User: The target is the Fe-S assembly protein IscX from Rickettsiales: MHWSDIEDIASKLEESYAEEEIPEYNLPYLQEMVLSLAGFDDHEVEVSDITLKQTLECWIDIRNGIN
The starting binder is a nanobody, numbered sequentially along its chain: QVQLVESGGGLVQAGDSLRLSCAASGRTSDILTVAWFRQAPGKEREFVAAIREHKGKTYYADSVRGRFTISKDNAKNTVNLRMNSLKSEDTAIYYCAALVEVSLYGPSRENGYDYWGQGTQVTVSS

Co-folded model of the target and the binder:
Amino acid sequence: MHWSDIEDIASKLEESYAEEEIPEYNLPYLQEMVLSLAGFDDHEVEVSDITLKQTLECWIDIRNGIN
Amino acid sequence: QVQLVESGGGLVQAGDSLRLSCAASGRTSDILTVAWFRQAPGKEREFVAAIREHKGKTYYADSVRGRFTISKDNAKNTVNLRMNSLKSEDTAIYYCAALVEVSLYGPSRENGYDYWGQGTQVTVSS
């Protein structure tokens, strides 16, 4: 998975962290969660805040069943 | 800062179509989602439709699904609402709103939106 695979990342986040609060105001913490996912391959890429926020939006949709 | 200006409102007959536009300016690269809300006289403001910057995913209130289409024109930096088969129940002030901070409640809750336009009146006569 790469940072551009936002939907796949969000699905893996919900799988791995289903019981945890989504860190809506802590982008560095979200980044650490993504870097820790099995199958993530973009550790060297500097991710933007907009990409992290879009990842959060997608994860929130999954948790709330809005797909 | 983001500024939003709605246009395209007016008086139309039931069954007509109308196109609203929302022009965004300022720090538009921060926008995550743009939405339309509406408020009829004596009623609470209600969600109409939203579109995300990411892949253009759209969301619609059940009352407008199949009749209204939200879209983004990247060249003009505008978000449009095409309203077909208008009914008297669609009479309202229509507001454009932009979300720049993530909202836990998704795109349909007005409290998550950070910037608002002044509104444009749509009146549907029978």
Where do they meet?

Advisor: On a mostly helical face of the target, where Ile6, Ile50, Leu56 and Ile60 lie among charged residues such as Glu7, Lys53, Glu57 and Asp61, with loops alongside. All three of the binder's CDR loops take part. Every structure and outcome here is a computed prediction, not a measurement.

User: Binder Arg52, in CDR2, rests against target Glu57 and forms a salt bridge with Asp61. Would you expect Arg52Trp to destabilise the complex?

Advisor: Yes, it is likely destabilised severely, and no reliable pose emerges. A bulky, neutral ring is probably a poor substitute for a positive charge beside these acids.

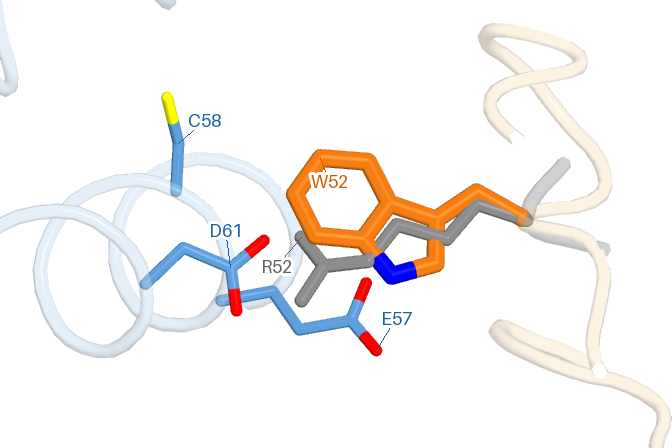
Arg52Trp laid onto the parent's pose near target Glu57, Cys58 and Asp61, with the old side chain gray, the new one orange and target residues blue. Only one of the repeated predictions is pictured each time, with dashes for its possible hydrogen bonds; the text goes by what most predictions agree on, which may be fewer bonds.

User: Binder Lys55, in CDR2, makes a salt bridge with target Glu7. Is predicted binding stronger or weaker with Lys55Asn?

Advisor: Stronger, so this mutant becomes the parent, the design that further changes build on. Asn55 hydrogen-bonds to Glu7. Binder Leu32 shifts from target Glu57 to Gln54, binder Val102 picks up Glu57, and binder Lys57 and Tyr59 lose their bonds to target Asp61. The shorter side chain may let the loops settle more comfortably.

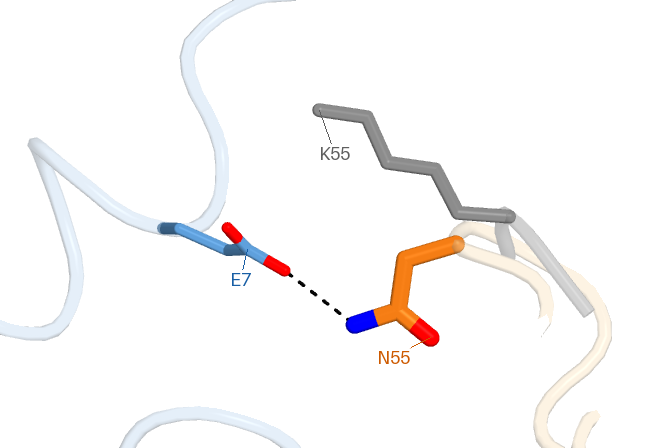
Lys55Asn beside target Glu7.

User: Binder Leu104, in CDR3, lies against target Glu24 and Ile60. Is the Leu104Phe mutant going to bind worse?

Advisor: No, it is predicted to bind better, and becomes the parent. Phe104 touches target Glu24 and Tyr25, suggesting that a broad aromatic ring covers this loop better.

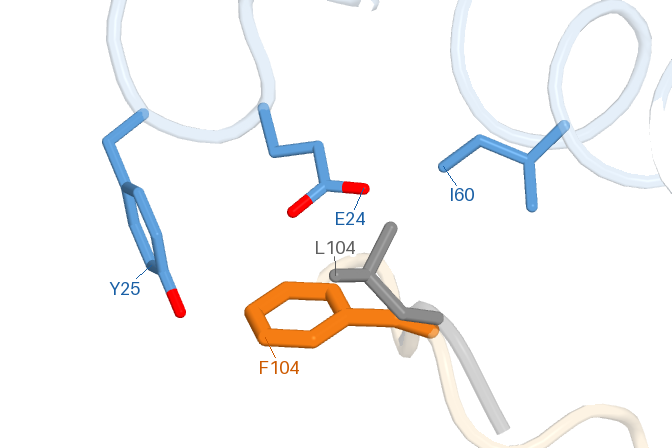
Leu104Phe with target Glu24, Tyr25 and Ile60.

User: In CDR2, binder His54 touches target Ile6, Gln54 and Cys58, while binder Lys57 lies against target Asn67 and hydrogen-bonds to its backbone. His54Leu with Lys57Arg: keep or toss?

Advisor: Toss; predicted binding is far worse, with no dependable pose. This mutant alone cannot tell us which change is responsible.

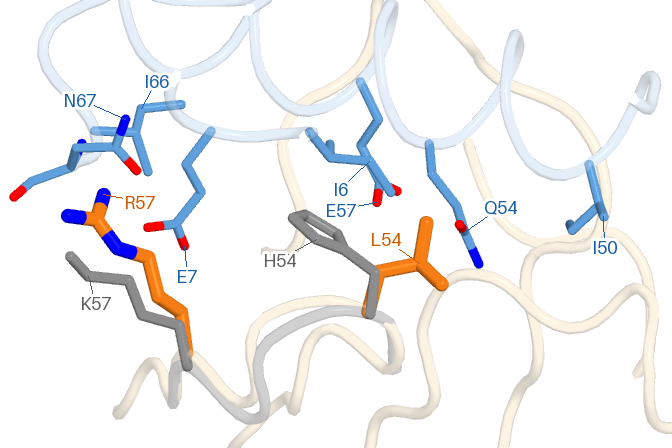
His54Leu and Lys57Arg laid onto the parent's pose, near target Ile6, Gln54 and Asn67.

User: Would you expect Lys57Arg alone, at that contact with target Asn67, to destabilise the complex?

Advisor: No, stability likely stays about the same, and the parent is unchanged. Arginine keeps both the packing and the backbone hydrogen bond, presumably because it too is long and positively charged.

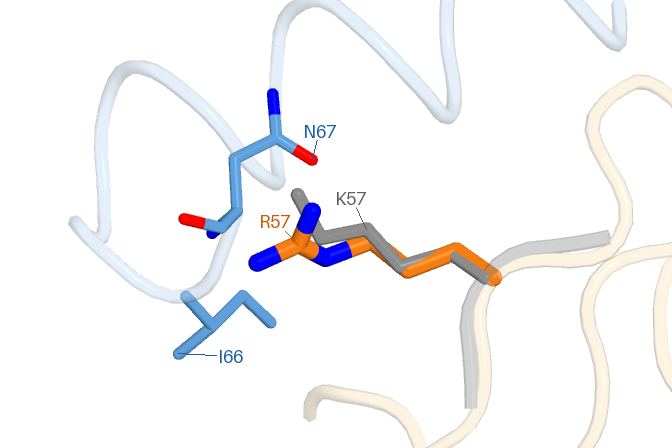
Lys57Arg near target Ile66 and Asn67.

User: Binder Leu32, in CDR1, nestles against target Ile50, Lys53 and Gln54. Stronger or weaker with Leu32Ile?

Advisor: Much weaker in the prediction, which finds no convincing pose. Isoleucine is similarly hydrophobic but branches closer to the backbone, so shape probably matters here.

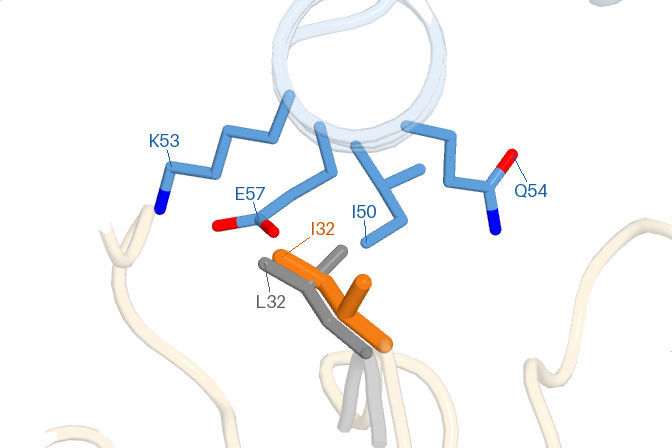
Leu32Ile laid onto the parent's pose, near target Ile50, Lys53, Gln54 and Glu57.

User: Take His54Leu alone, replacing the binder ring that touches target Ile6, Gln54 and Cys58. Will it bind worse?

Advisor: Yes, it is predicted to bind far worse, without a reliable pose. This change is enough to account for the loss seen when it accompanies Lys57Arg, though the contacts don't reveal why this parent rejects it.

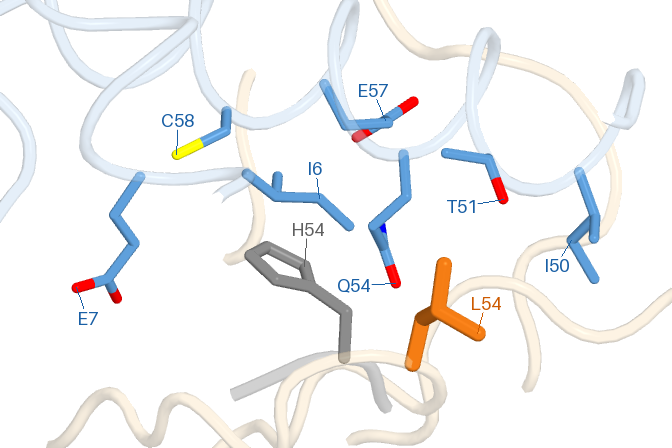
His54Leu laid onto the parent's pose, near target Ile6, Glu7, Gln54 and Cys58.

User: Binder Lys57 holds target Asn67, and binder Leu99, in CDR3, only grazes target Glu57. Lys57Arg with Leu99Met: keep or toss?

Advisor: Keep; predicted binding improves, making this the parent. Arg57 preserves the Asn67 contacts, Met99 still only grazes the target, and binder Tyr59 gains a hydrogen bond to the backbone of target Ile66. Since Lys57Arg alone is neutral, the gain seems to need Met99, by itself or in combination, perhaps through an effect on loop shape.

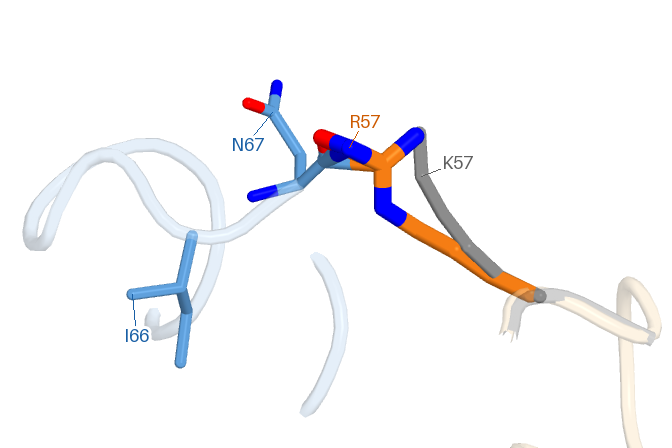
Lys57Arg beside target Ile66 and Asn67.

User: Binder Phe104 now touches target Glu24, Tyr25 and Ile60. Would you expect Phe104Leu to destabilise the complex?

Advisor: Yes, it is likely destabilised, so phenylalanine stays. Leucine retains Glu24 and Ile60 but loses Tyr25, which supports the idea that the ring's reach matters.

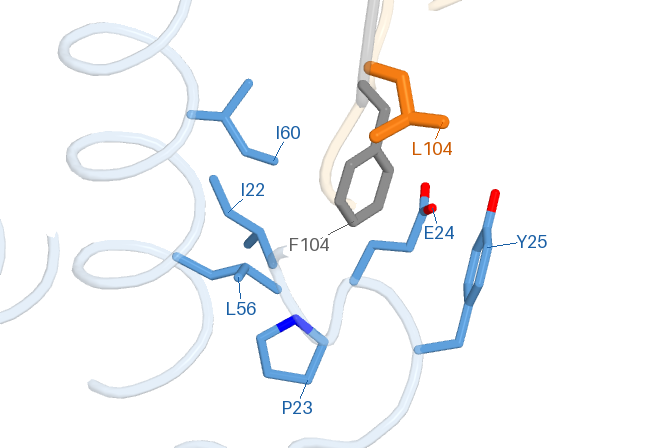
Phe104Leu with target Glu24, Tyr25, Leu56 and Ile60.

User: In CDR3, binder Val100 brushes target Lys53, and binder Glu101 forms a salt bridge with it. Stronger or weaker with Val100Phe and Glu101Pro?

Advisor: Far weaker, according to the prediction, and the pose is uncertain. Proline removes the charge and constrains the backbone, while phenylalanine adds bulk. Either or both could be the cause.

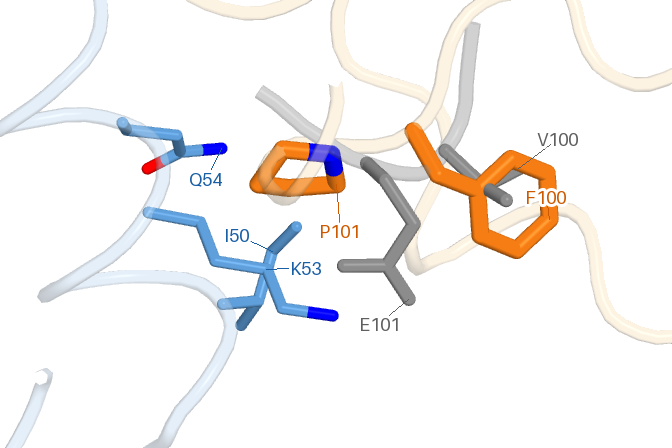
Val100Phe and Glu101Pro laid onto the parent's pose, near target Ile50, Lys53 and Gln54.

User: Binder His54 still touches target Ile6, Gln54 and Cys58, while binder Tyr105, in CDR3, has no consistent target contact. Is a mutant with His54Leu and Tyr105Arg going to bind worse?

Advisor: No, it is predicted to bind better, and both changes enter the parent. Leu54 meets the same residues as histidine, and Arg105 makes no lasting contact, so the contacts don't explain the gain. Leucine's fate evidently depends on context: unlike the earlier His54Leu mutants, this one carries Met99 and Arg105. Arginine might complement the acidic target from a distance, but neither change can be credited alone.

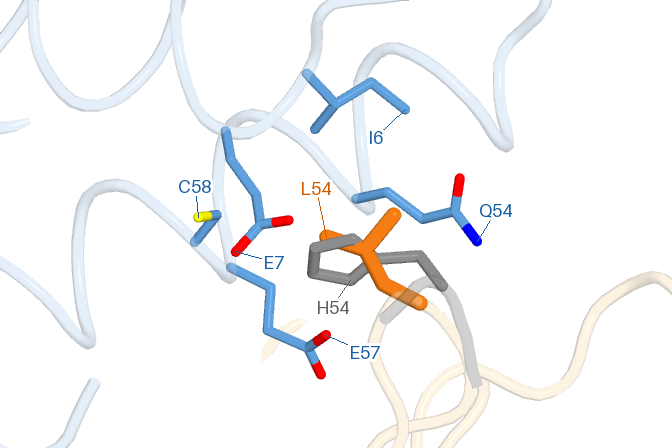
His54Leu among target Ile6, Glu7, Gln54, Glu57 and Cys58.

User: In this parent, binder Phe104 reaches target Glu24, Tyr25, Leu56 and Ile60. Phe104Leu: keep or toss?

Advisor: Toss; predicted binding worsens sharply. Leucine touches only Glu24 and Ile60, and binder Leu54 also loses target Cys58. The ring appears to bridge the target's loop and helix, which may steady the whole pose.

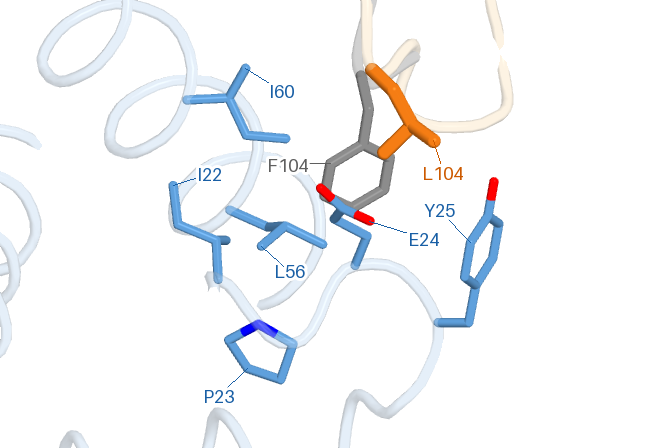
Phe104Leu near target Glu24, Tyr25, Leu56 and Ile60.

User: Binder Ser29, in CDR1, skims target Ile50. Binder Tyr59, in CDR2, rests on target Ile66 and hydrogen-bonds to its backbone. Would you expect Ser29Trp with Tyr59Trp to destabilise the complex?

Advisor: Yes, likely by a lot, so the parent stands. Trp29 still only skims Ile50, Trp59 keeps the packing but loses the hydrogen bond, and binder Leu54 slips off target Cys58. Losing tyrosine's hydroxyl may contribute, although the changes aren't separated.

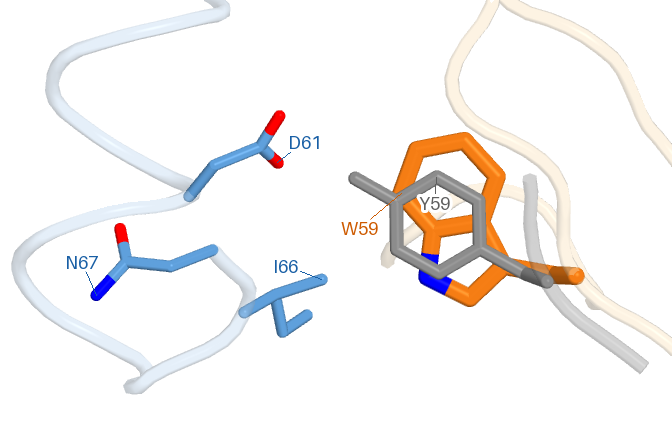
Tyr59Trp near target Asp61, Ile66 and Asn67.

User: Binder Leu32 still sits against target Ile50, Lys53 and Gln54. Stronger or weaker with Leu32Phe?

Advisor: Much weaker is the prediction, with no trustworthy pose. As both isoleucine and phenylalanine fare badly, the site probably needs leucine's particular size and branching.

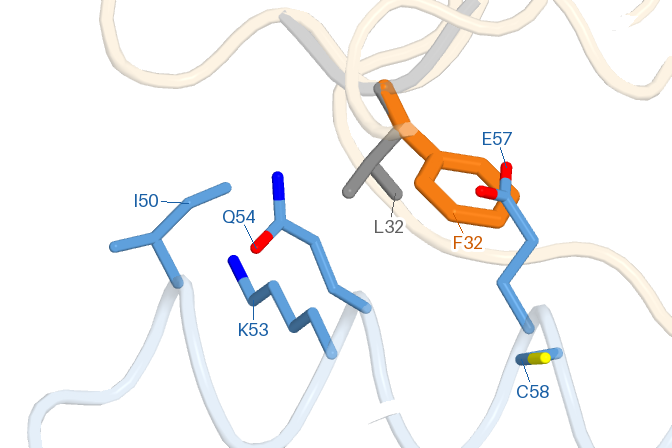
Leu32Phe laid onto the parent's pose, near target Ile50, Lys53, Gln54 and Glu57.

User: Binder Leu54 touches target Ile6, Gln54 and Cys58, and binder Arg57 packs and hydrogen-bonds with target Asn67. Will Leu54Ile with Arg57Gly bind worse?

Advisor: Yes, far worse in the prediction, so neither is kept. Ile54 misses Cys58, Gly57 has no stable contact, and binder Tyr59 loses its hydrogen bond to target Ile66. Glycine probably loosens the hold on the target's tail, but isoleucine may share the blame.

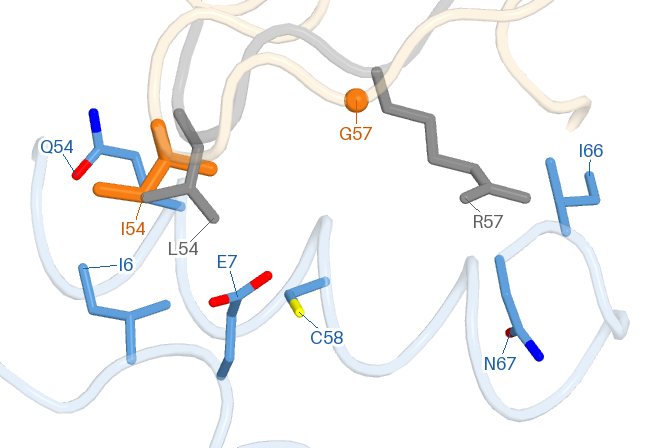
Leu54Ile and Arg57Gly with target Ile6, Gln54, Cys58, Ile66 and Asn67.

User: Binder Leu54 has those same partners, and binder Tyr59 lies on target Ile66, bonded to its backbone. Leu54Ile with Tyr59Arg: keep or toss?

Advisor: Toss; predicted binding drops steeply. Ile54 again misses target Cys58, and Arg59 scarcely reaches Ile66. Binder Leu32, Val102 and Pro107 also lose target Gln54, Glu57 and Ile66, respectively. The interface seems to loosen broadly, though neither change is isolated.

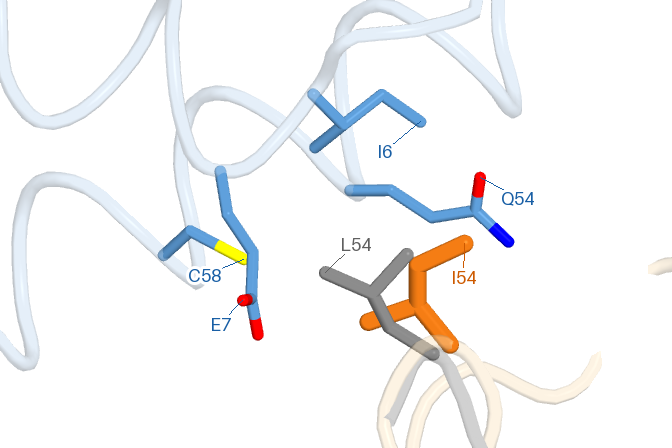
Leu54Ile near target Ile6, Glu7, Gln54 and Cys58.

User: Which design is best overall?

Advisor: The one carrying His54Leu, Lys55Asn, Lys57Arg, Leu99Met, Leu104Phe and Tyr105Arg: QVQLVESGGGLVQAGDSLRLSCAASGRTSDILTVAWFRQAPGKEREFVAAIRELNGRTYYADSVRGRFTISKDNAKNTVNLRMNSLKSEDTAIYYCAAMVEVSFRGPSRENGYDYWGQGTQVTVSS
It is predicted to bind far better than the start, with a confidently modelled interface.

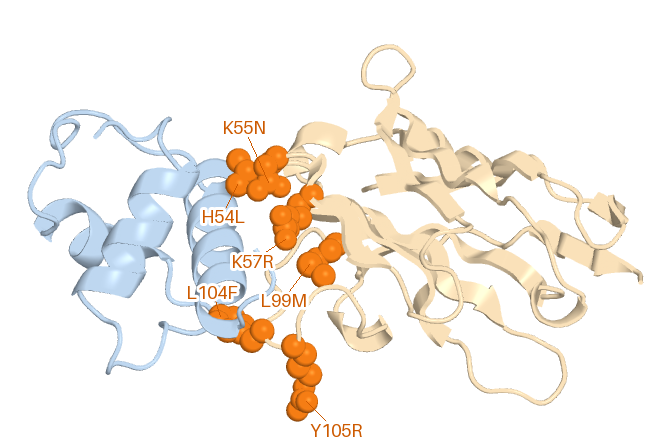
The whole final complex, with the target pale blue, the binder pale orange and the side chains that differ from the start as orange spheres.

User: What does this target want from a binder?

Advisor: The predictions favor closely fitted hydrophobic side chains alongside polar anchors. Binder position 104 prefers phenylalanine, spanning target Glu24, Tyr25, Leu56 and Ile60, and position 32 prefers leucine against target Ile50, Lys53 and Gln54. Binder Leu54 suits target Ile6, Gln54 and Cys58, but is favored only in a design that also has Met99 and Arg105.

Among the anchors, binder Arg52 pairs with target Glu57 and Asp61, and binder Asn55 does better than lysine at target Glu7. Binder Thr33 hydrogen-bonds to target Glu57, and binder Glu101 pairs with target Lys53 while binder Val102 packs alongside, though none of these is changed on its own. The target's tail is held at Asn67 by a long, basic side chain at binder position 57, and at Ile66 by binder Tyr59 and Pro107.

The predictions argue against tryptophan at binder position 52, isoleucine or phenylalanine at 32, and leucine at 104. With less certainty, because they appear only in pairs, they also disfavor Trp29, Ile54, Gly57, Phe100, Pro101 and replacing Tyr59 with tryptophan or arginine.